Q: The target is a MIP18 family-like domain-containing protein, or possibly one domain of it: MAELKEKILEALKRVEDPELRLNVVDLGLIYGLVVSSGKVKIAMTATTPFCPYLPQLIKDVEKEAGQVSGVKDVTVEVVWAPPWSPAKLSAEAKAQLGIL

The starting design is a minibinder of 92 residues: GRREMARLKAEFQQAFDEAYMQGVTKRTFRKVVRQVEKILEAAKDHKDAALFRRRLARLKRYENSSEKERHKEVRRIHIVMTLFADKVIADN

Structure prediction before any mutation:
Amino acid sequence: MAELKEKILEALKRVEDPELRLNVVDLGLIYGLVVSSGKVKIAMTATTPFCPYLPQLIKDVEKEAGQVSGVKDVTVEVVWAPPWSPAKLSAEAKAQLGIL
Amino acid sequence: GRREMARLKAEFQQAFDEAYMQGVTKRTFRKVVRQVEKILEAAKDHKDAALFRRRLARLKRYENSSEKERHKEVRRIHIVMTLFADKVIADN
């Protein structure tokens, strides 16, 4: 159901980039989220391929998604196409950066 | 104009990539600062320029900080100034 997908996305807002102090959803790092029979596949990226925090962000995304009721299994795939750009920031993230 | 800002944005991206790949040393940090200065001078008449001049002043305070702190600030300024440059291009 679309409701479980929304609950997972909300849970992912608790995962933050430690330097930017912005969550992975508001950063626009979640490129895809597929839910089927409690199995969750997440496609995510990083702001740059050189991000030293990416392994920890993957682990935190797996943990937070896996804690949502009804989730049985979580797989995170890191994708690099299309490359991330600041245009993917949410309005909330832009406000936190003082751009609005 | 618009072509000048596009060129400055590209030069800024190059300085950021160098700093990020080689480590945010004082040298690469200063190159990033110089590119922010060029963007702001080219956009000095833009309504939001004063806000971003204040962010540049804040950025400069980190030159002698730890590499970790310089890294954080360079990541933040890259995002902020890329969006500002894009807005200047769109507004022209």

What is the site like?

A: It is mostly loops. The target's acidic D17 and E19 sit beside L20, and a stretch from T47 to Y53 includes F50. Target W84, P86, L89, L97 and I99 offer nonpolar surface, with the positively charged K94 alongside. All the structures and changes in binding that follow are computed, with none measured.

Q: The first step is Y20W, in the binder's helix 1. How does it fare?

A: It comes out level with the start, which remains the current lead. Tyrosine rests against target T48 and F50. Tryptophan gives up F50 but reaches C51 and P52, and hydrogen bonds to T48 and the backbone of P49, while binder F16 also meets target T48. These added contacts bring no net gain.

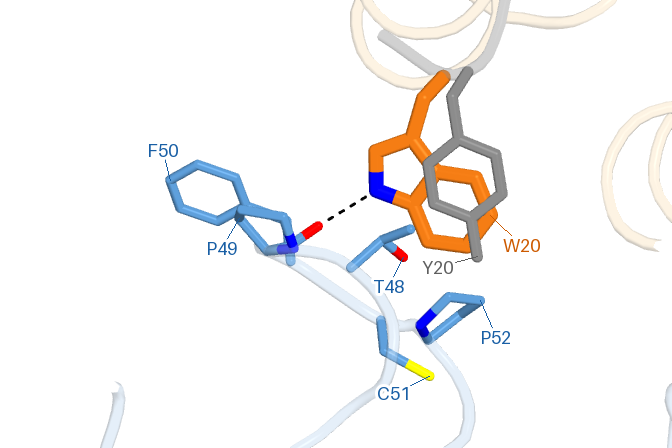
Y20W beside target T48, P49, F50, C51 and P52, with the old side chain gray, the new one orange and target residues blue. Throughout, dashed lines are the polar contacts of just the one model drawn; the description keeps to bonds found in a majority of the models.

Q: What about R75N, in helix 4?

A: It is predicted to bind far more weakly. The arginine forms salt bridges with target D17 and E19, hydrogen bonds to T47 and lies against L20. The variant has no reliably modelled position, but a short, neutral asparagine presumably lacks both the reach and the charge for that job.

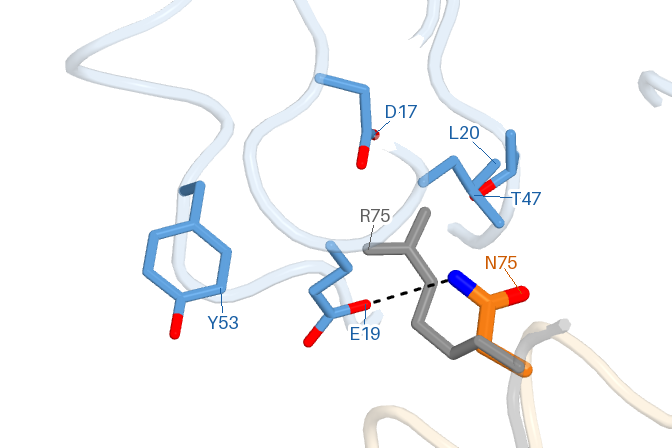
R75N with target D17, E19, L20, T47 and Y53.

Q: And I79T, a turn further along?

A: That falls behind in the prediction. Isoleucine nestles among target L20, W84 and P86. The threonine variant's placement is uncertain, though a hydroxyl probably suits those nonpolar neighbours poorly.

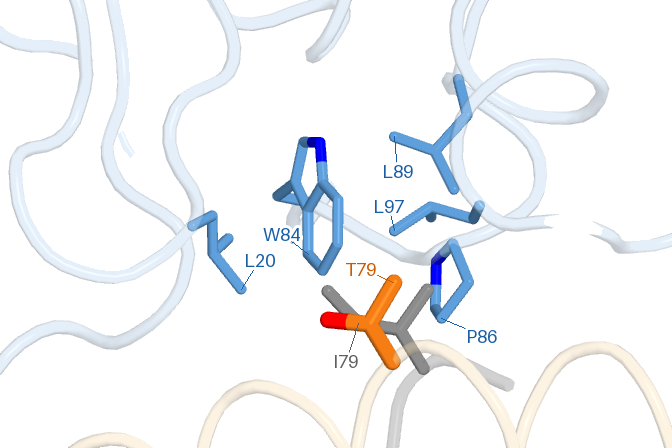
I79T among target L20, W84, P86, L89 and L97.

Q: What does M21I do in helix 1?

A: Predicted binding is about the same, so methionine stays. Both side chains lie against target F50, suggesting that either hydrophobic shape can serve beside the ring.

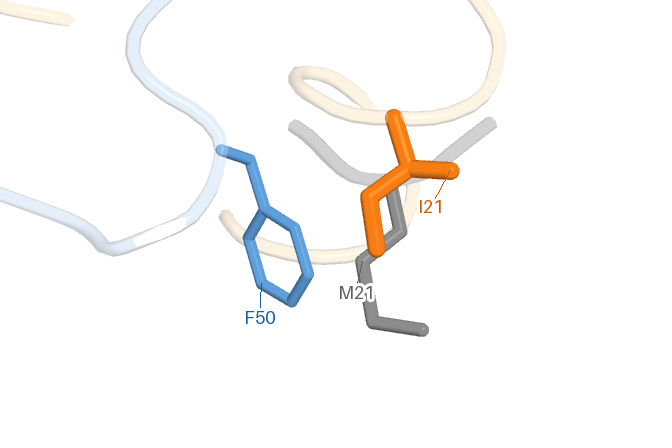
M21I next to target F50.

Q: How about R76H, in helix 4?

A: It ties with the current lead and is not kept. Arginine hydrogen bonds to the backbone of target L20, whereas histidine leans against that residue. One contact may roughly compensate for the other.

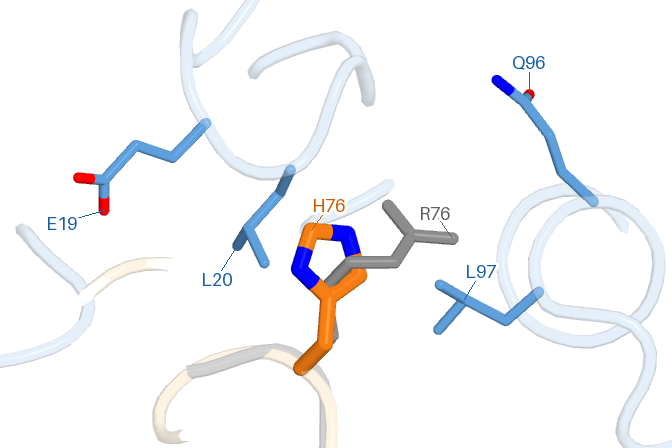
R76H with target E19, L20, Q96 and L97.

Q: Returning to binder position 79, what happens with I79N?

A: It comes out far behind in the prediction. No dependable arrangement emerges for this variant, so the reason is inferred. Isoleucine covers target L20, W84 and P86, and an amide would be costly to bury there. Threonine at least retains a branched shape and a methyl group, perhaps explaining its smaller penalty.

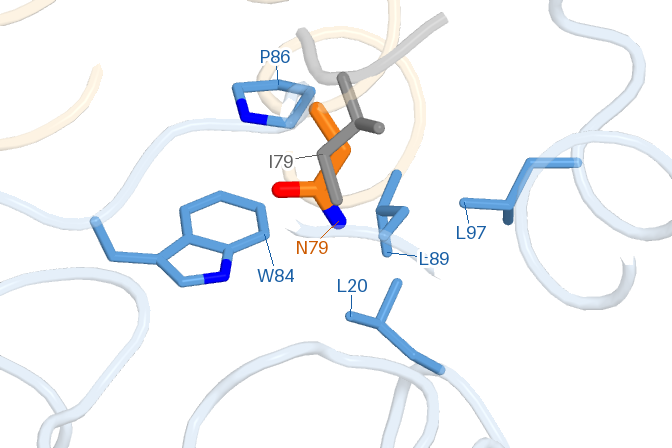
I79N among target L20, W84, P86, L89 and L97.

Q: E67R reverses a charge in helix 4. What follows?

A: The prediction hardly moves, and the start is still the current lead. Neither side chain makes lasting contact with the target. Elsewhere, binder R75 adds packing against target E19 and binder I79 against target L97, without apparent benefit.

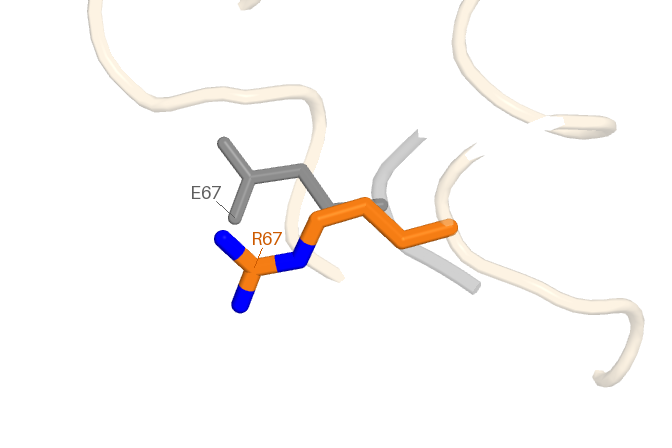
E67R, with no target residue near enough to be drawn.

Q: What is the result of R55H, in helix 3?

A: It is predicted to bind far more tightly and becomes the current lead. Arginine hydrogen bonds to the backbone of target L97; histidine bonds to that of G98 instead and fits against G98 and I99. Binder F52 now meets target I99 too, while binder R76 takes over the bond to target L97 and lies against it. The compact ring seems to let several binder residues settle around this segment of the target.

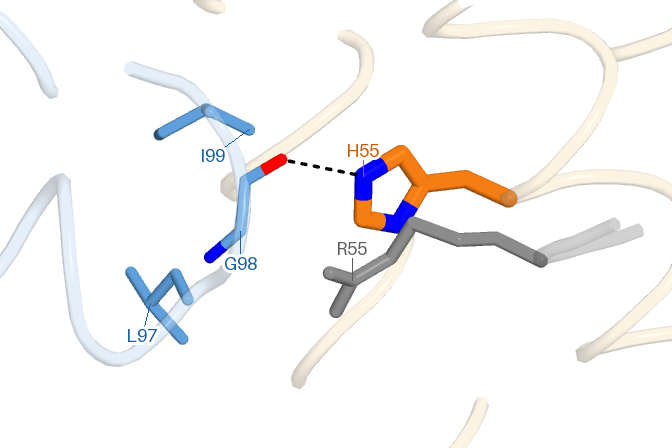
R55H beside target L97, G98 and I99.

Q: With H55 carried forward, how does F16Y in helix 1 compare?

A: It is predicted to bind more weakly. Phenylalanine only grazes target T48, and tyrosine holds no consistent contact. Binder L83 also loses touch with target K94. The added hydroxyl may shift how the binder sits, but the local contacts explain little.

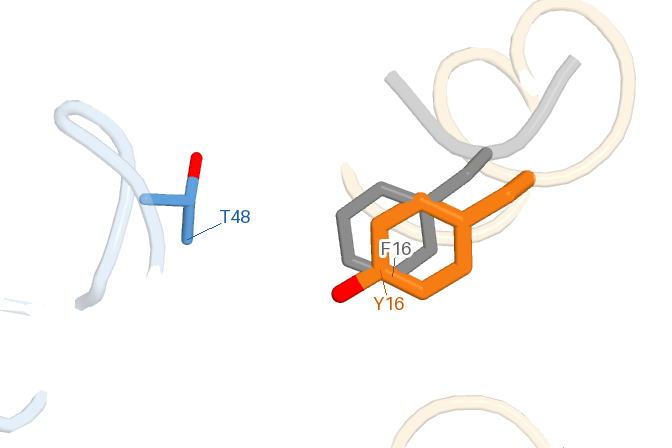
F16Y near target T48.

Q: What if helix 4 takes the substitution R75Y?

A: The design drops far behind in the prediction. Its bound position is unresolved, but tyrosine cannot reproduce arginine's salt bridges to target D17 and E19. With both a small and a large neutral replacement faring badly, positive charge is the likely requirement.

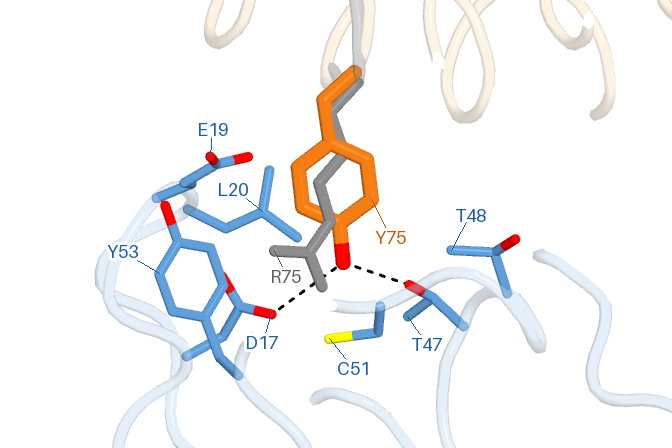
R75Y with target residues including D17, E19, L20, T47 and Y53.

Q: The binder has its own D17, in helix 1. How does D17M do?

A: Weaker binding is predicted. Aspartate just brushes target F50, and methionine makes fuller contact with it, but binder L83 again parts from target K94. A local gain may be outweighed by a poorer fit elsewhere.

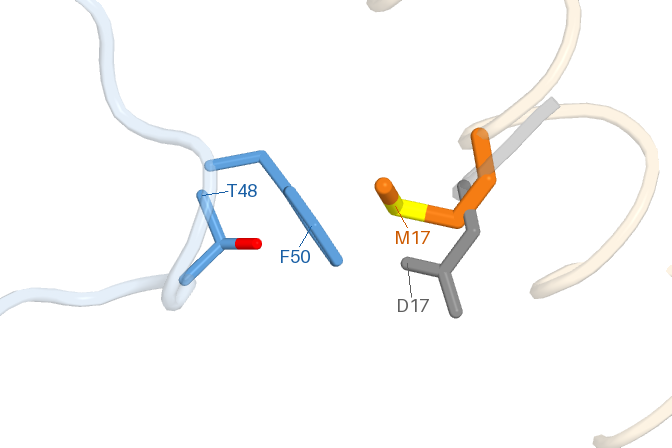
Binder substitution D17M beside target T48 and F50.

Q: And F52M, in helix 3?

A: It trails the current lead in the prediction. Phenylalanine presses against target I99, whereas methionine merely skims G98. The broad, rigid ring probably covers I99 in a way the flexible chain does not.

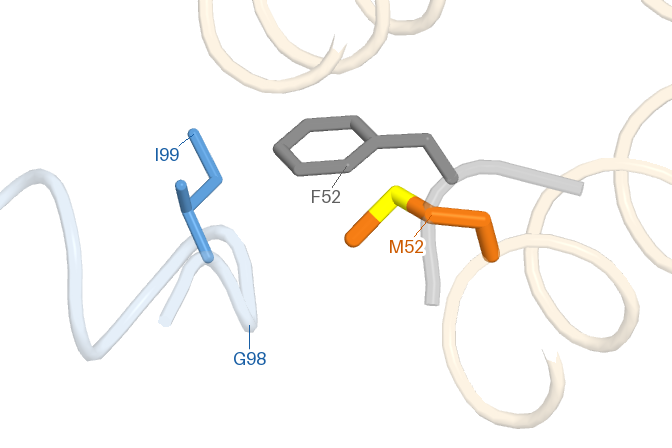
F52M near target G98 and I99.

Q: What does L83K do in helix 4?

A: It is expected to bind more weakly. Leucine contacts target P86, K94 and I99. Lysine keeps P86 and I99 but brings its positive charge close to that of K94, so repulsion is a plausible cause.

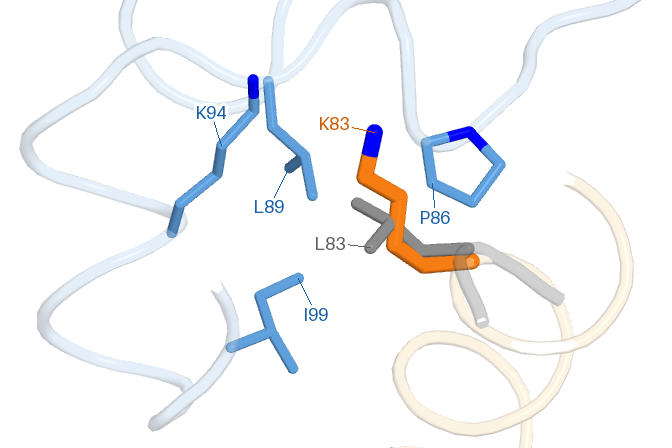
L83K with target P86, L89, K94 and I99.

Q: How does I79V compare?

A: It is about even with the current lead, so isoleucine stays. Valine keeps target L20 and W84 but loses P86, and binder Y20 gains a hydrogen bond to target E19. Valine is close to threonine in size, which suggests that polarity caused the earlier losses here, although those steps preceded R55H.

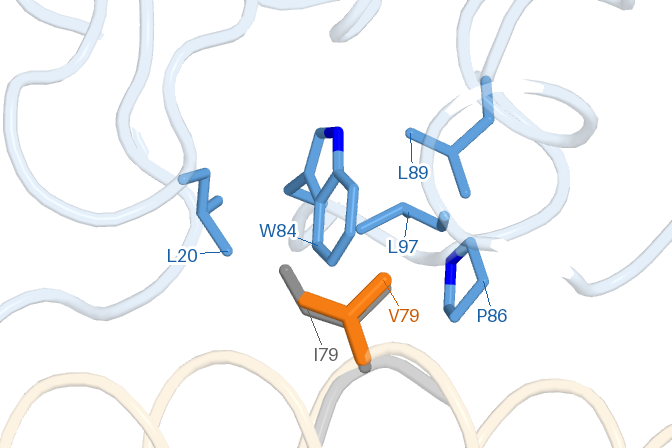
I79V among target L20, W84, P86, L89 and L97.

Q: What about H71F, also in helix 4?

A: Predicted binding is much weaker. Histidine hydrogen bonds to target E19, while phenylalanine can only rest against it. That likely leaves a carboxylate partly covered and deprived of a polar partner.

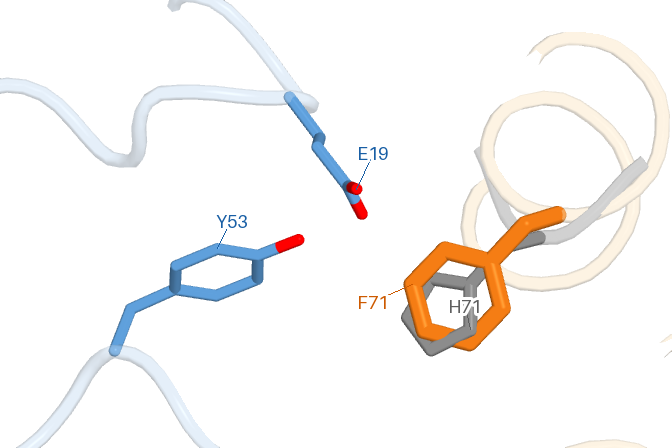
H71F beside target E19 and Y53.

Q: Back in helix 1, how does Y20M fare?

A: It comes out far ahead in the prediction and joins H55 in the current lead. Before this step, tyrosine touches target T48, F50 and P52. Methionine touches only F50, but binder H71 gains packing against target E19 and P52. A slimmer, flexible chain may let H71 settle in where the bulk of tyrosine or tryptophan does not.

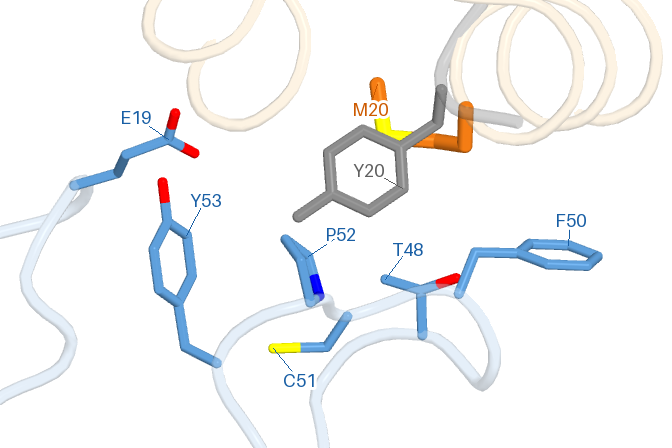
Y20M with target E19, T48, F50, C51, P52 and Y53.

Q: On that background, what does V80M in helix 4 give?

A: A design predicted to bind more weakly. Both residues contact target I99, and binder I79 gains target L97. However, binder F16, D17 and L51 lose their contacts with target T48, F50 and I99, respectively. The longer side chain may prop other parts of the interface apart.

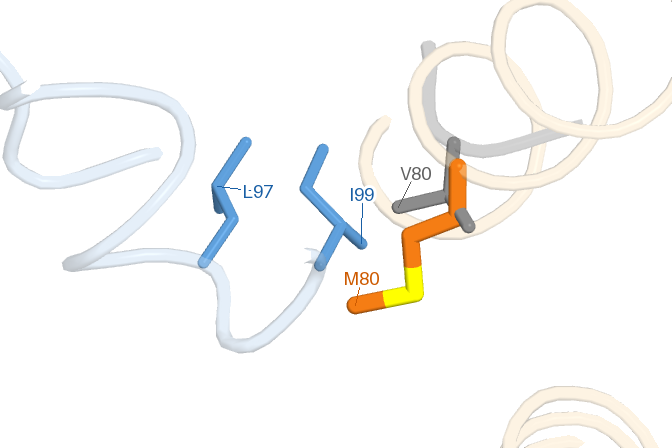
V80M near target L97 and I99.

Q: And L83Y, in the same helix?

A: It is predicted to bind more tightly and becomes the current lead. Tyrosine keeps leucine's partners, target P86, K94 and I99, while binder H55 loses contact with target I99, so the contacts alone do not explain the gain. The ring may cover the proline and the lysine's hydrocarbon stem better, without the like charge that L83K introduces.

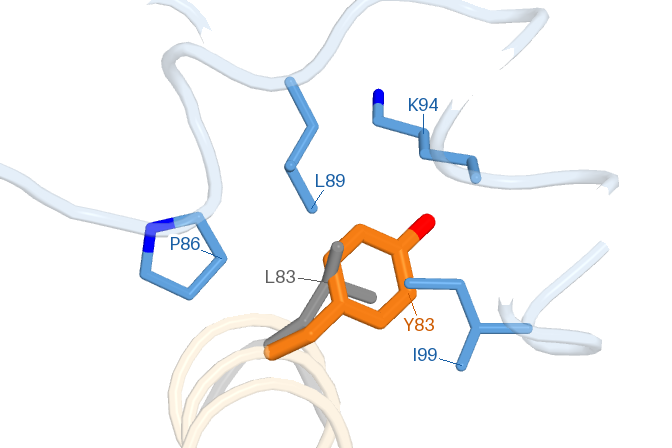
L83Y with target P86, L89, K94 and I99.

Q: What happens with R76M, in helix 4?

A: The prediction is essentially unchanged, and arginine is retained. Its hydrogen bond to the backbone of target L97 gives way to glancing contacts with L20 and L97. Together with R76H, this suggests the position contributes little that is specific to arginine.

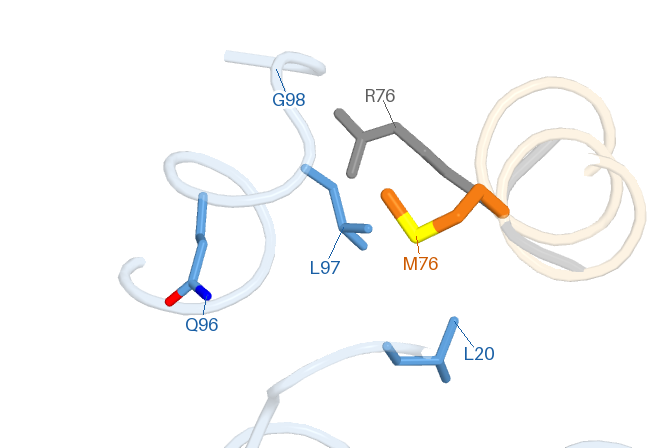
R76M with target L20, Q96, L97 and G98.

Q: Which design is best overall?

A: The one combining R55H, Y20M and L83Y, which has a confidently modelled interface and is predicted to bind far more tightly than the start: GRREMARLKAEFQQAFDEAMMQGVTKRTFRKVVRQVEKILEAAKDHKDAALFRRHLARLKRYENSSEKERHKEVRRIHIVMTYFADKVIADN

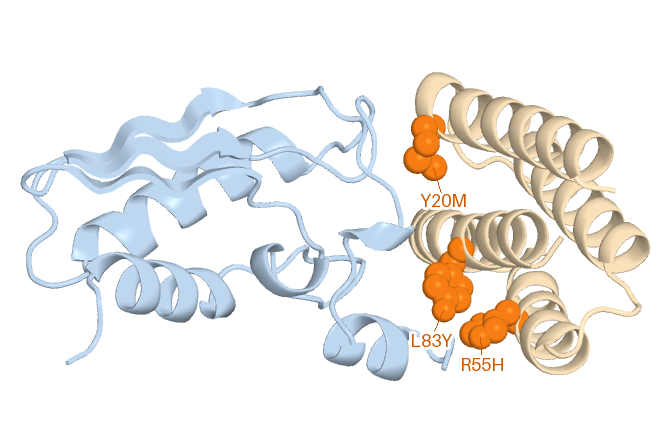
The whole final complex, with the target pale blue, the binder pale orange and the side chains that differ from the start as orange spheres.

Q: So what does this target want from a binder?

A: The predictions favor a helix 4 that pairs polar anchors with hydrophobic packing. Binder R75 supplies a long, positive side chain for target D17 and E19, and binder H71 a hydrogen bond to target E19. Position 79 needs a nonpolar residue, isoleucine or valine, against target L20 and W84. At 83, tyrosine does best of those tried against target P86, K94 and I99.

Around target G98 and I99, the favored binder residues are a compact histidine at 55, an aromatic phenylalanine at 52 and a small valine at 80. Beside target F50, methionine at binder position 20 is preferred to a large ring. Binder positions 21, 67 and 76 tolerate the substitutions tried.

On the binder, the predictions argue against removing the charge at 75 or the hydrogen bond at 71, making 79 polar, or placing a positive charge at 83. They also discourage tyrosine at 16 and methionine at 17, 52 or 80. A substitution is best judged across the whole interface, since a side chain that makes more contacts of its own can cost others theirs.